The site on this target posed a problem of mixed chemistry. It was a helical face on which small and aliphatic residues lay among polar and charged ones, beside a loop carrying an aspartate and two leucines. A binder had to cover the nonpolar surface without leaving polar groups stranded away from water. The target was a DUF6011 domain-containing protein from Frankia sp. Cj3, possibly represented here by a single domain, and the binder was a 65-residue minibinder.

Target sequence: MTESRYFAVPDLLDPAQMSYWYRPTSGRNAGQLAPWPPRRSRWGQLLTKDIPFDPVLDPKRYRHFVCGQVAAINIAKGQVDVIVGRDPDTAAARFAALTIRCCRCGKQLSDARSKIHGVGPECRSGMSADLLGLLADAVRAAHGEYARTQEGHHA

Starting binder: MSILMDEEIIENSLKNMKEHEKYFGMDDEEIAESYLDYLKNKYGISKEEKKEIYKKLMKILKELK

A model of the two together, with the target as the first chain:
Amino acid sequence: MTESRYFAVPDLLDPAQMSYWYRPTSGRNAGQLAPWPPRRSRWGQLLTKDIPFDPVLDPKRYRHFVCGQVAAINIAKGQVDVIVGRDPDTAAARFAALTIRCCRCGKQLSDARSKIHGVGPECRSGMSADLLGLLADAVRAAHGEYARTQEGHHA
Amino acid sequence: MSILMDEEIIENSLKNMKEHEKYFGMDDEEIAESYLDYLKNKYGISKEEKKEIYKKLMKILKELK
């Protein structure tokens, strides 16, 4: 497998706020970006357990509430699809830099060479030296960007 | 404000929303209002910004047909 499957995407207006996404390799959503870490059901986040009204007594309001939850997920995915599509290597390198996990398989990275490339030893064996070099440069850039964000934010 | 007006981002998000319209019976106006509610809740856009973004949403939604 030569393509990264895990991505970190900064918020459109606040680059200190990060969302994480991945592409499943199997199931009905294979190849489609999904929130990371994986959830038991994509609909599990559509309905909050804290509905501020009785849905039986106000079904029109409930429909609007559910539509709003579905809209939020679809808008976020639509934005992330574009951002990742514009520069997938940068988004993947950002994931690896920020989570210390392989951007191809999501496994935790423990050795220095894997952390430099953002890719674990099993996944590296299927990748070209050119791609590994580009990822290493992107991972280094992402570390620098994150460090500057943390110094200015104090969060 | 310019990133919130990025047409590629808006179009792709609206395409995703339209793929789900059959589940909820949403017309284009409802889709646009839901998109604006999302932006208001997440970014706190002004009433003037809502008007400008709404015009762009409706234009793009018409073109997606």

All structures and binding effects described here came from computation rather than experiment. Each variant was built on, and compared with, the best design up to that point, termed the baseline. Residues belong to the binder unless assigned to the target.

## Variant 1: Y35A and Y38G

In the binder's second helix, Y35 lay against target I75, and Y38 against target A72 and I75. The binder bearing Y35A and Y38G was predicted to engage the target far less tightly than the baseline did. It could not be placed reliably. Removing both rings probably uncovered I75, and glycine may have destabilized the helix, but the effects could not be separated.

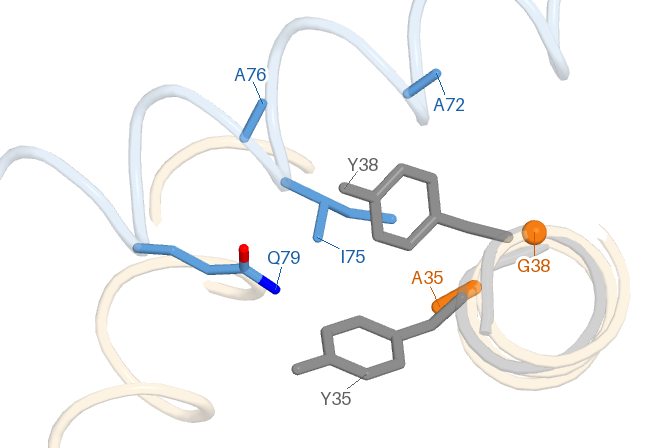
Y35A and Y38G, laid onto the earlier pose near target A72 and I75, with old side chains gray, new ones orange and target residues blue. Only one of the repeated predictions is pictured each time, with dashes for its possible hydrogen bonds; the text follows the consensus of the predictions, so the two can differ.

## Variant 2: Y38L

Y38L alone replaced the ring covering target A72 and I75 with a branched aliphatic group. The computed verdict was a probable impairment. No dependable pose emerged, but the result suggested that hydrophobicity was insufficient without tyrosine's shape or reach.

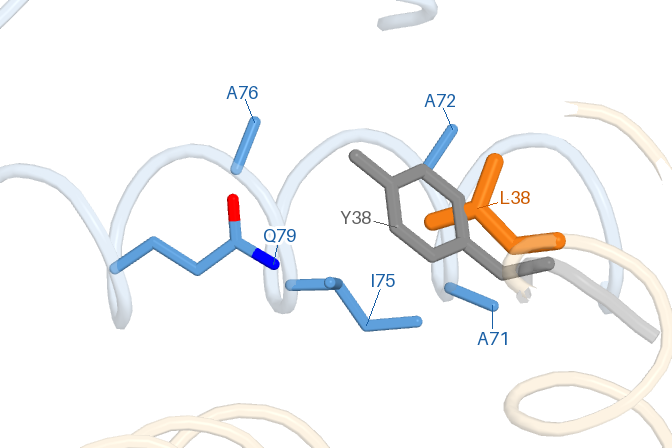
Y38L beside target A71, A72 and I75.

## Variant 3: Y38K

Y38K put a flexible, charged chain in place of the same ring over target A72 and I75. Following this substitution, the target was expected to be bound far worse than by the baseline. The binding geometry was uncertain; a charge was plausibly a poor match for this nonpolar patch.

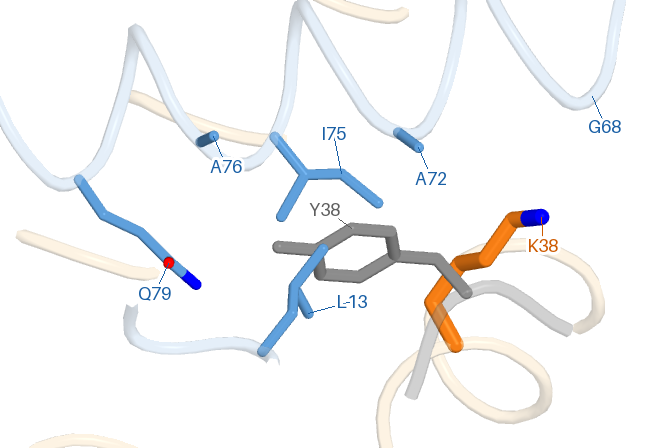
Y38K near target A72, I75 and Q79.

## Variant 4: E30D

E30, in the second helix, had no persistent contact with the target. With E30D in place, predicted binding stayed about level. Aspartate also made no lasting contact, as might be expected of a shorter side chain with the same charge. The baseline was retained.

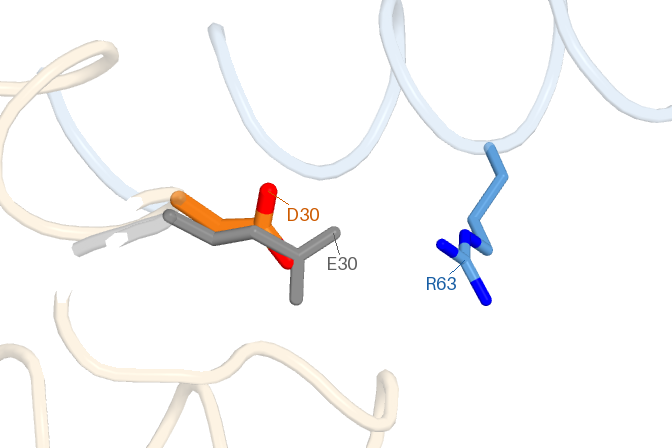
E30D with target R63.

## Variant 5: K42E

K42, in the second helix, formed a salt bridge with D11 in the target's loop. The binder bearing K42E was predicted to engage the target less tightly than the baseline did. Its pose was unresolved, although reversing the charge presumably exchanged attraction to D11 for repulsion.

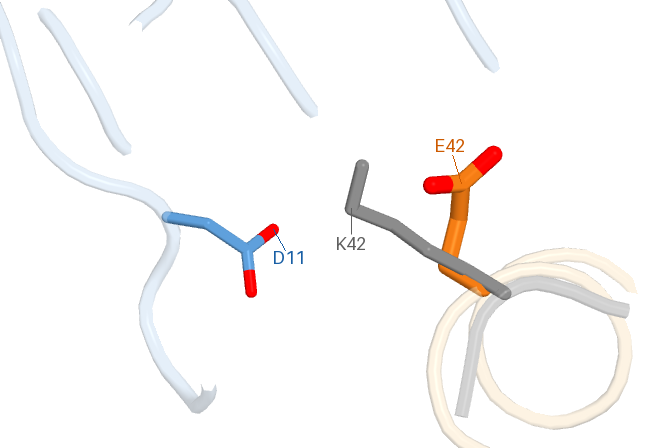
K42E and target D11.

## Variant 6: E30D and Y43F

E30D, at a position without steady contacts, was combined with Y43F in the same helix. Y43 had hydrogen-bonded to target D11 and rested against D11 and L13. The pair was a probable impairment in the model, and gave no trustworthy pose. Because E30D alone had changed little, suspicion fell on the missing tyrosine hydroxyl.

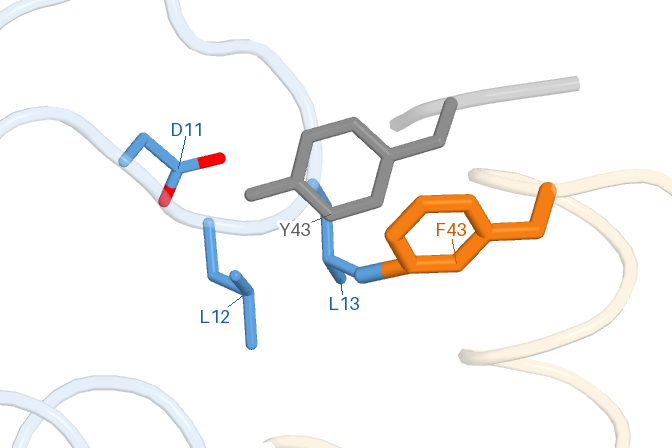
Y43F near target D11, L12 and L13.

## Variant 7: I3P

I3, in the binder's N-terminal loop, touched target L12 and L13. Following I3P, the target was predicted to be bound better than by the baseline. Proline met the same leucines, so the contacts did not explain the gain; its ring may have stiffened the loop in a suitable conformation. This variant became the baseline.

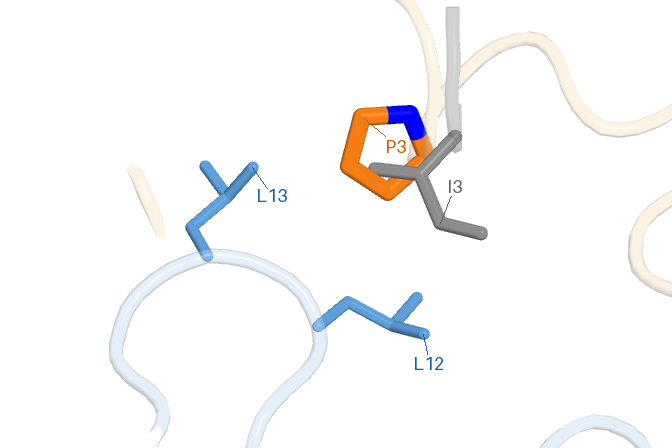
I3P beside target L12 and L13.

## Variant 8: N12S

N12, in the first helix, hydrogen-bonded to the backbone of target G78 and lay against G78 and V82. With N12S in place, predicted binding rose. Serine kept the bond and the G78 contact but no longer reached V82. Glycine leaves the target's backbone exposed, and a smaller polar residue may have fitted there more easily. N12S joined I3P in the baseline.

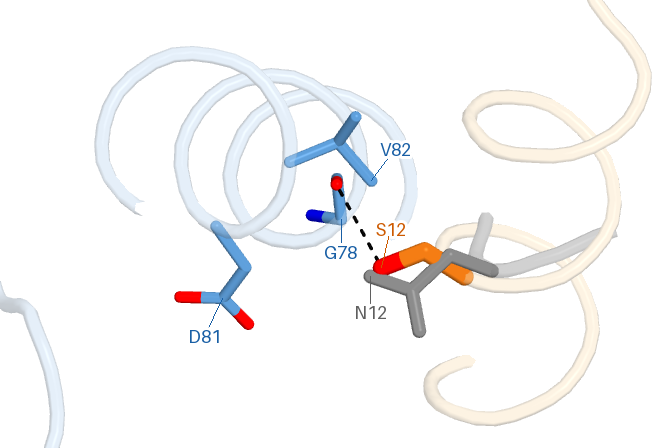
N12S near target G78, D81 and V82.

## Variant 9: Y43F

Y43F was now made alone, removing the hydroxyl from the residue that bonded to target D11 and touched D11 and L13. This binder was predicted to engage the target far less tightly than the baseline did. Phenylalanine lay against target L12 and L13 but left D11. P3 and L4 also lost target L13, and I9 lost a contact it had acquired with target L12. The hydrogen bond therefore seemed to help position the binder along the whole loop.

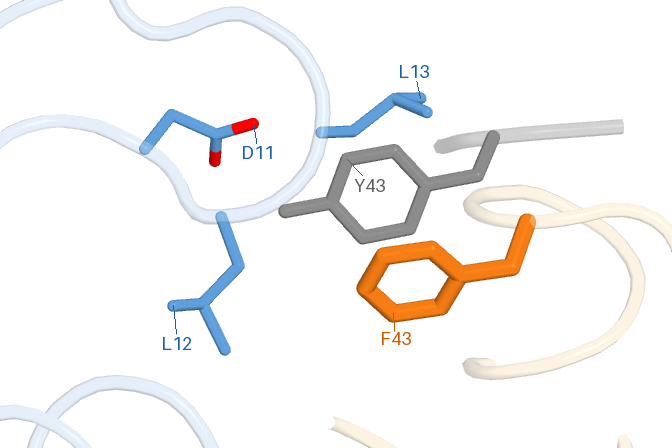
Y43F with target D11, L12 and L13.

## Variant 10: P3K

P3K replaced the loop proline that rested on target L12 and L13. In the prediction, it probably made no difference. Lysine retained only L13, perhaps through its aliphatic stem, and its tolerance suggested that rigidity was not the only way to suit this position. Proline was kept.

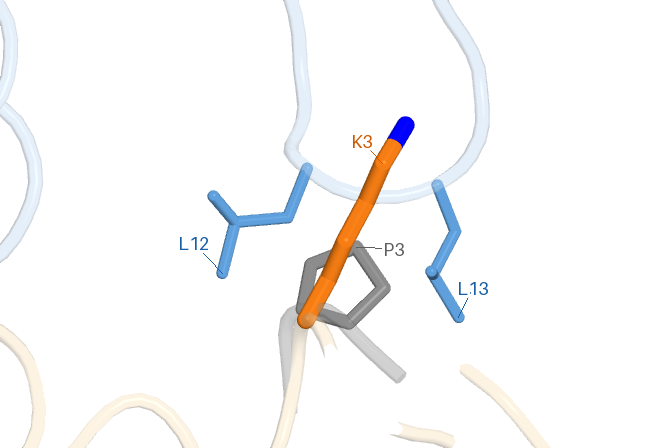
P3K beside target L12 and L13.

## Variant 11: S34F and Y38M

In the second helix, S34 only grazed target C67 and A71, while Y38 covered target A72 and I75. Following S34F and Y38M, the target was expected to be bound far worse than by the baseline. F34 met target C67, G68 and A71, M38 met target L13 and I75, and M17 gained target N74. However, Y43 lost its bond and packing with target D11, and P3 lost target L13. The binder apparently shifted at the expense of its hold on the loop, though neither substitution could be singled out.

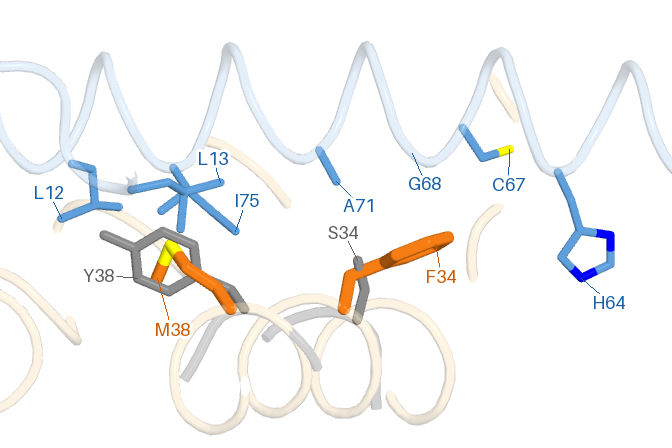
S34F and Y38M near target L13, C67, A71 and I75, with the old binder laid onto the new pose.

## Variant 12: M17A and Y38W

M17, in the first helix, lay on target A71 and I75, and Y38 on target A72 and I75. With M17A and Y38W in place, predicted binding fell sharply. Tryptophan preserved the tyrosine's contacts, whereas alanine merely brushed target N74. Lost packing at position 17 was a plausible cause, but a poor fit of the larger ring could not be excluded.

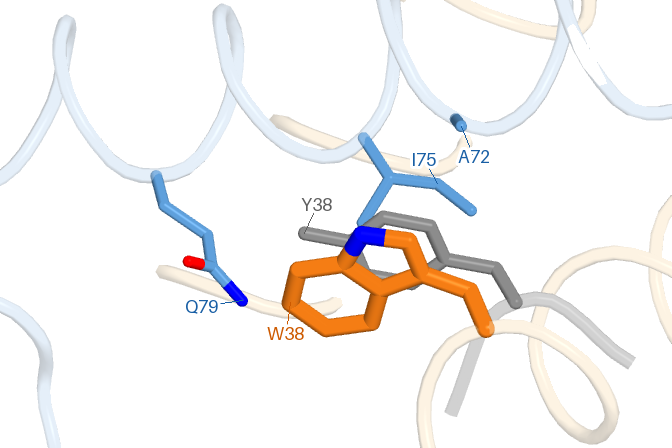
Y38W near target A72, I75 and Q79.

## Variant 13: K42M

K42M replaced the salt-bridge partner of target D11 with an uncharged chain of similar length. This binder was predicted to engage the target far less tightly than the baseline did. Methionine found no stable contact, and I9 lost target L12. Taken with K42E, this suggested that the positive charge itself mattered.

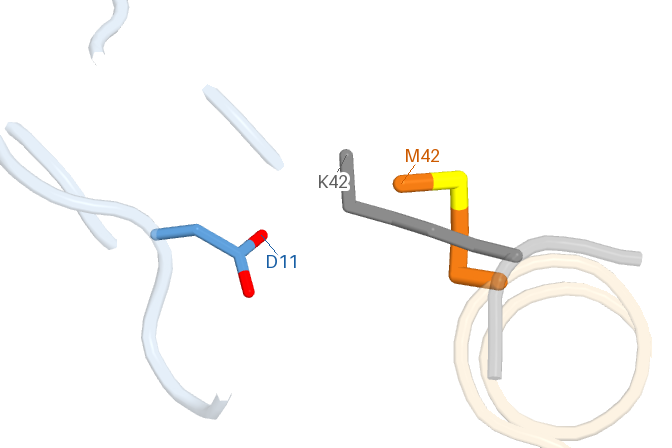
K42M and target D11.

## Variant 14: M17K

M17K introduced a charge where methionine had covered target A71 and I75. The model indicated a probable impairment, and a large one. Lysine kept I75 but not A71, while S13 gained a hydrogen bond to the backbone of target Q79. That bond seemingly could not offset poorer nonpolar coverage, a shortcoming shared with alanine at position 17.

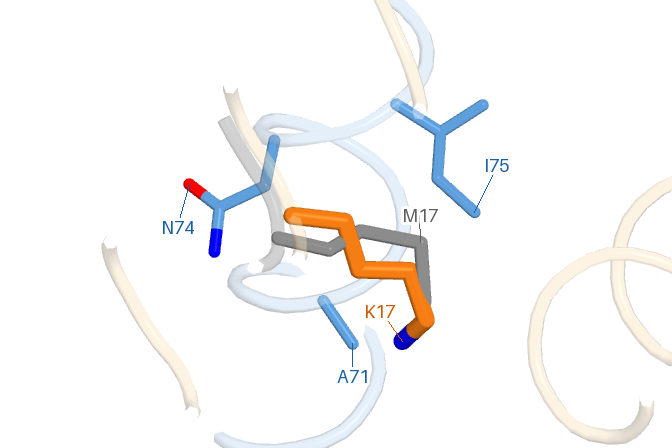
M17K near target A71, N74 and I75.

## Variant 15: S13T and N16L

In the first helix, S13 and N16 touched target I75 and N74, respectively, each hydrogen-bonding to its partner's backbone. Following S13T and N16L, the target was predicted to be bound about as well as by the baseline. Both bonds disappeared, but T13 still touched I75, and L16 lay against target N74 and K77. Added packing may have balanced the lost bonds. Neither substitution was kept.

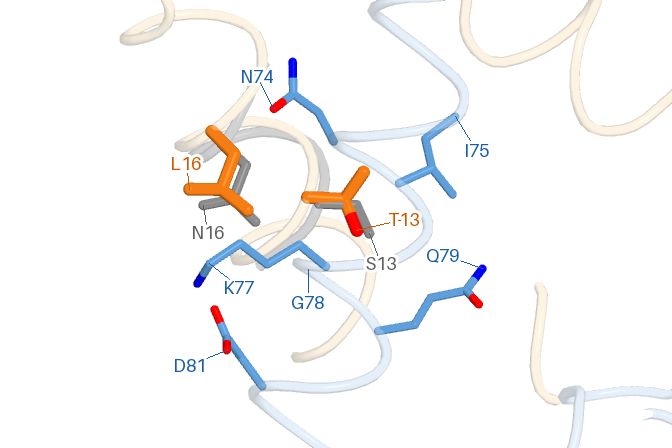
S13T and N16L near target N74, I75 and K77.

## Variant 16: N16H and H20G

N16 touched target N74 and bonded to its backbone, while H20, a turn further along the first helix, lay against target V70 and N74. With N16H and H20G in place, predicted binding rose. H16 gave up the backbone bond but spread across target N74, K77 and G78 and hydrogen-bonded to target D81; G20 scarcely reached N74. The imidazole's combination of flat surface and polarity offered a likely explanation, although the substitutions were not tested separately. Both entered the baseline.

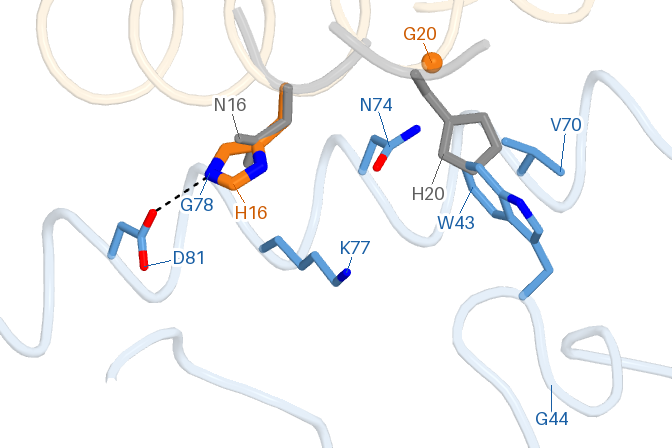
N16H and H20G near target V70, N74, K77, G78 and D81.

## Variant 17: L39I

L39, in the second helix, made no sustained contact with the target. The binder bearing L39I was predicted to engage the target about as tightly as the baseline did. Isoleucine likewise stayed clear of the interface, which probably explained the small effect. Leucine was retained.

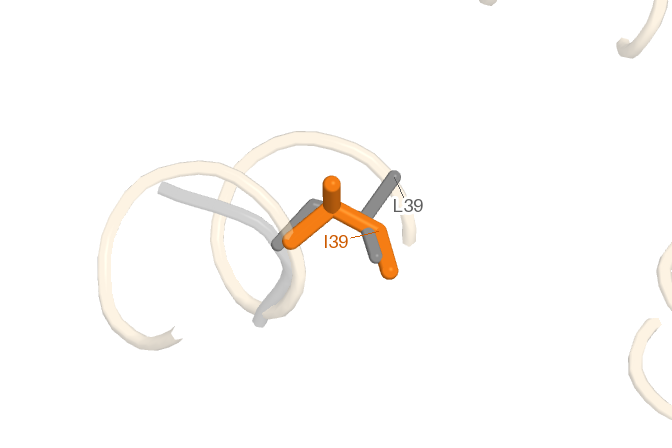
L39I, with no target residue close enough to be drawn.

## Variant 18: S13Q and L39I

L39I, away from the interface, was paired with S13Q, which lengthened the residue touching target I75 and bonding to its backbone. The computed result was a probable impairment. Q13 preserved both interactions and added target G78, but P3 and L4 lost target L13, and I9 lost target L12. Since L39I alone had been neutral, the bulkier glutamine probably displaced the binder from the loop.

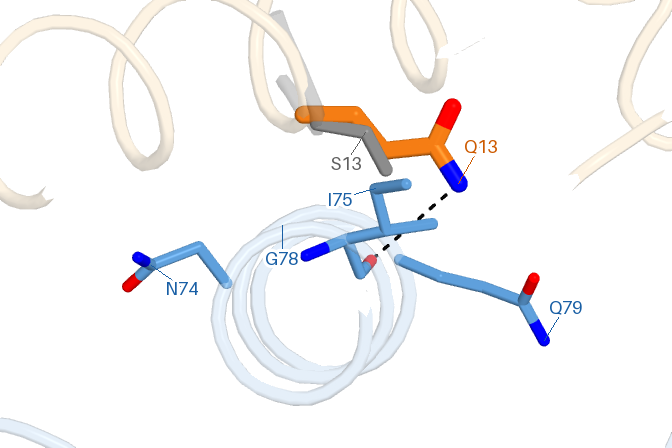
S13Q near target I75, G78 and Q79.

## Variant 19: L4I and E19K

L4, in the N-terminal loop, touched target L13, while E19, in the first helix, had no regular target partner. Following L4I and E19K, the target was expected to be bound about as well as by the baseline. I4 maintained the L13 contact and K19 made no steady contact, consistent with a largely unchanged interface. Neither was adopted.

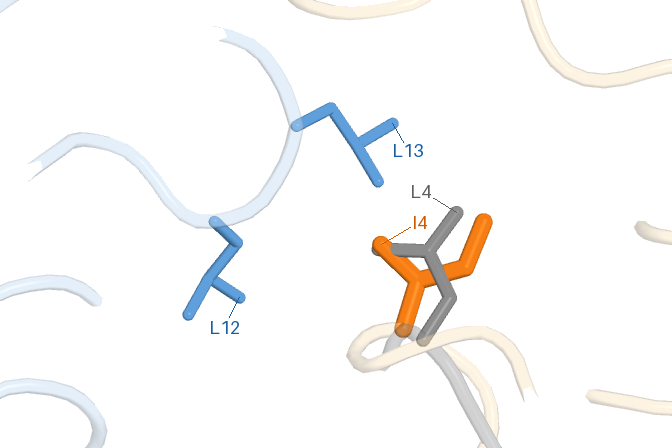
L4I beside target L12 and L13.

## Requirements of the site

The best design was variant 16, which carried I3P, N12S, N16H and H20G. It was predicted to bind far better than the starting binder, with a confidently modelled interface.

Final binder: MSPLMDEEIIESSLKHMKEGEKYFGMDDEEIAESYLDYLKNKYGISKEEKKEIYKKLMKILKELK

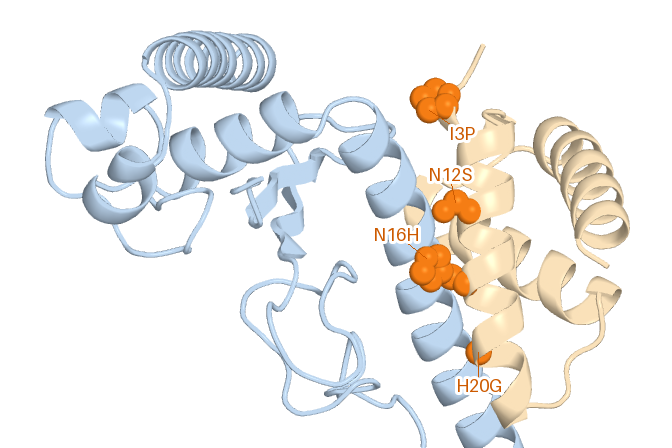
The final complex, with the target pale blue, the binder pale orange and side chains that differ from the start as orange spheres.

On the target's helix, the predictions favored large, uncharged side chains around I75, supplied by M17, Y35 and Y38. Every variant that replaced M17 or Y38 fared worse, although Y35 was never changed alone. Against the backbone of target I75 and G78, they favored small hydrogen-bonding residues, namely S13 and S12. Histidine at position 16, accompanied by glycine at 20, suited the polar stretch from target N74 to D81.

At the target's loop, the predictions favored both a positive charge at position 42 and a tyrosine hydroxyl at 43 for D11, with P3, L4 and I9 covering target L12 and L13. The D6 and E8 salt bridges to target R86, and the packing of F24 on target C67 and V70, persisted but were not tested.

The changes to avoid, according to the models, were introducing charge or removing bulk around target I75, depriving target D11 of either partner, and adding contacts along the helix at the cost of those with the loop.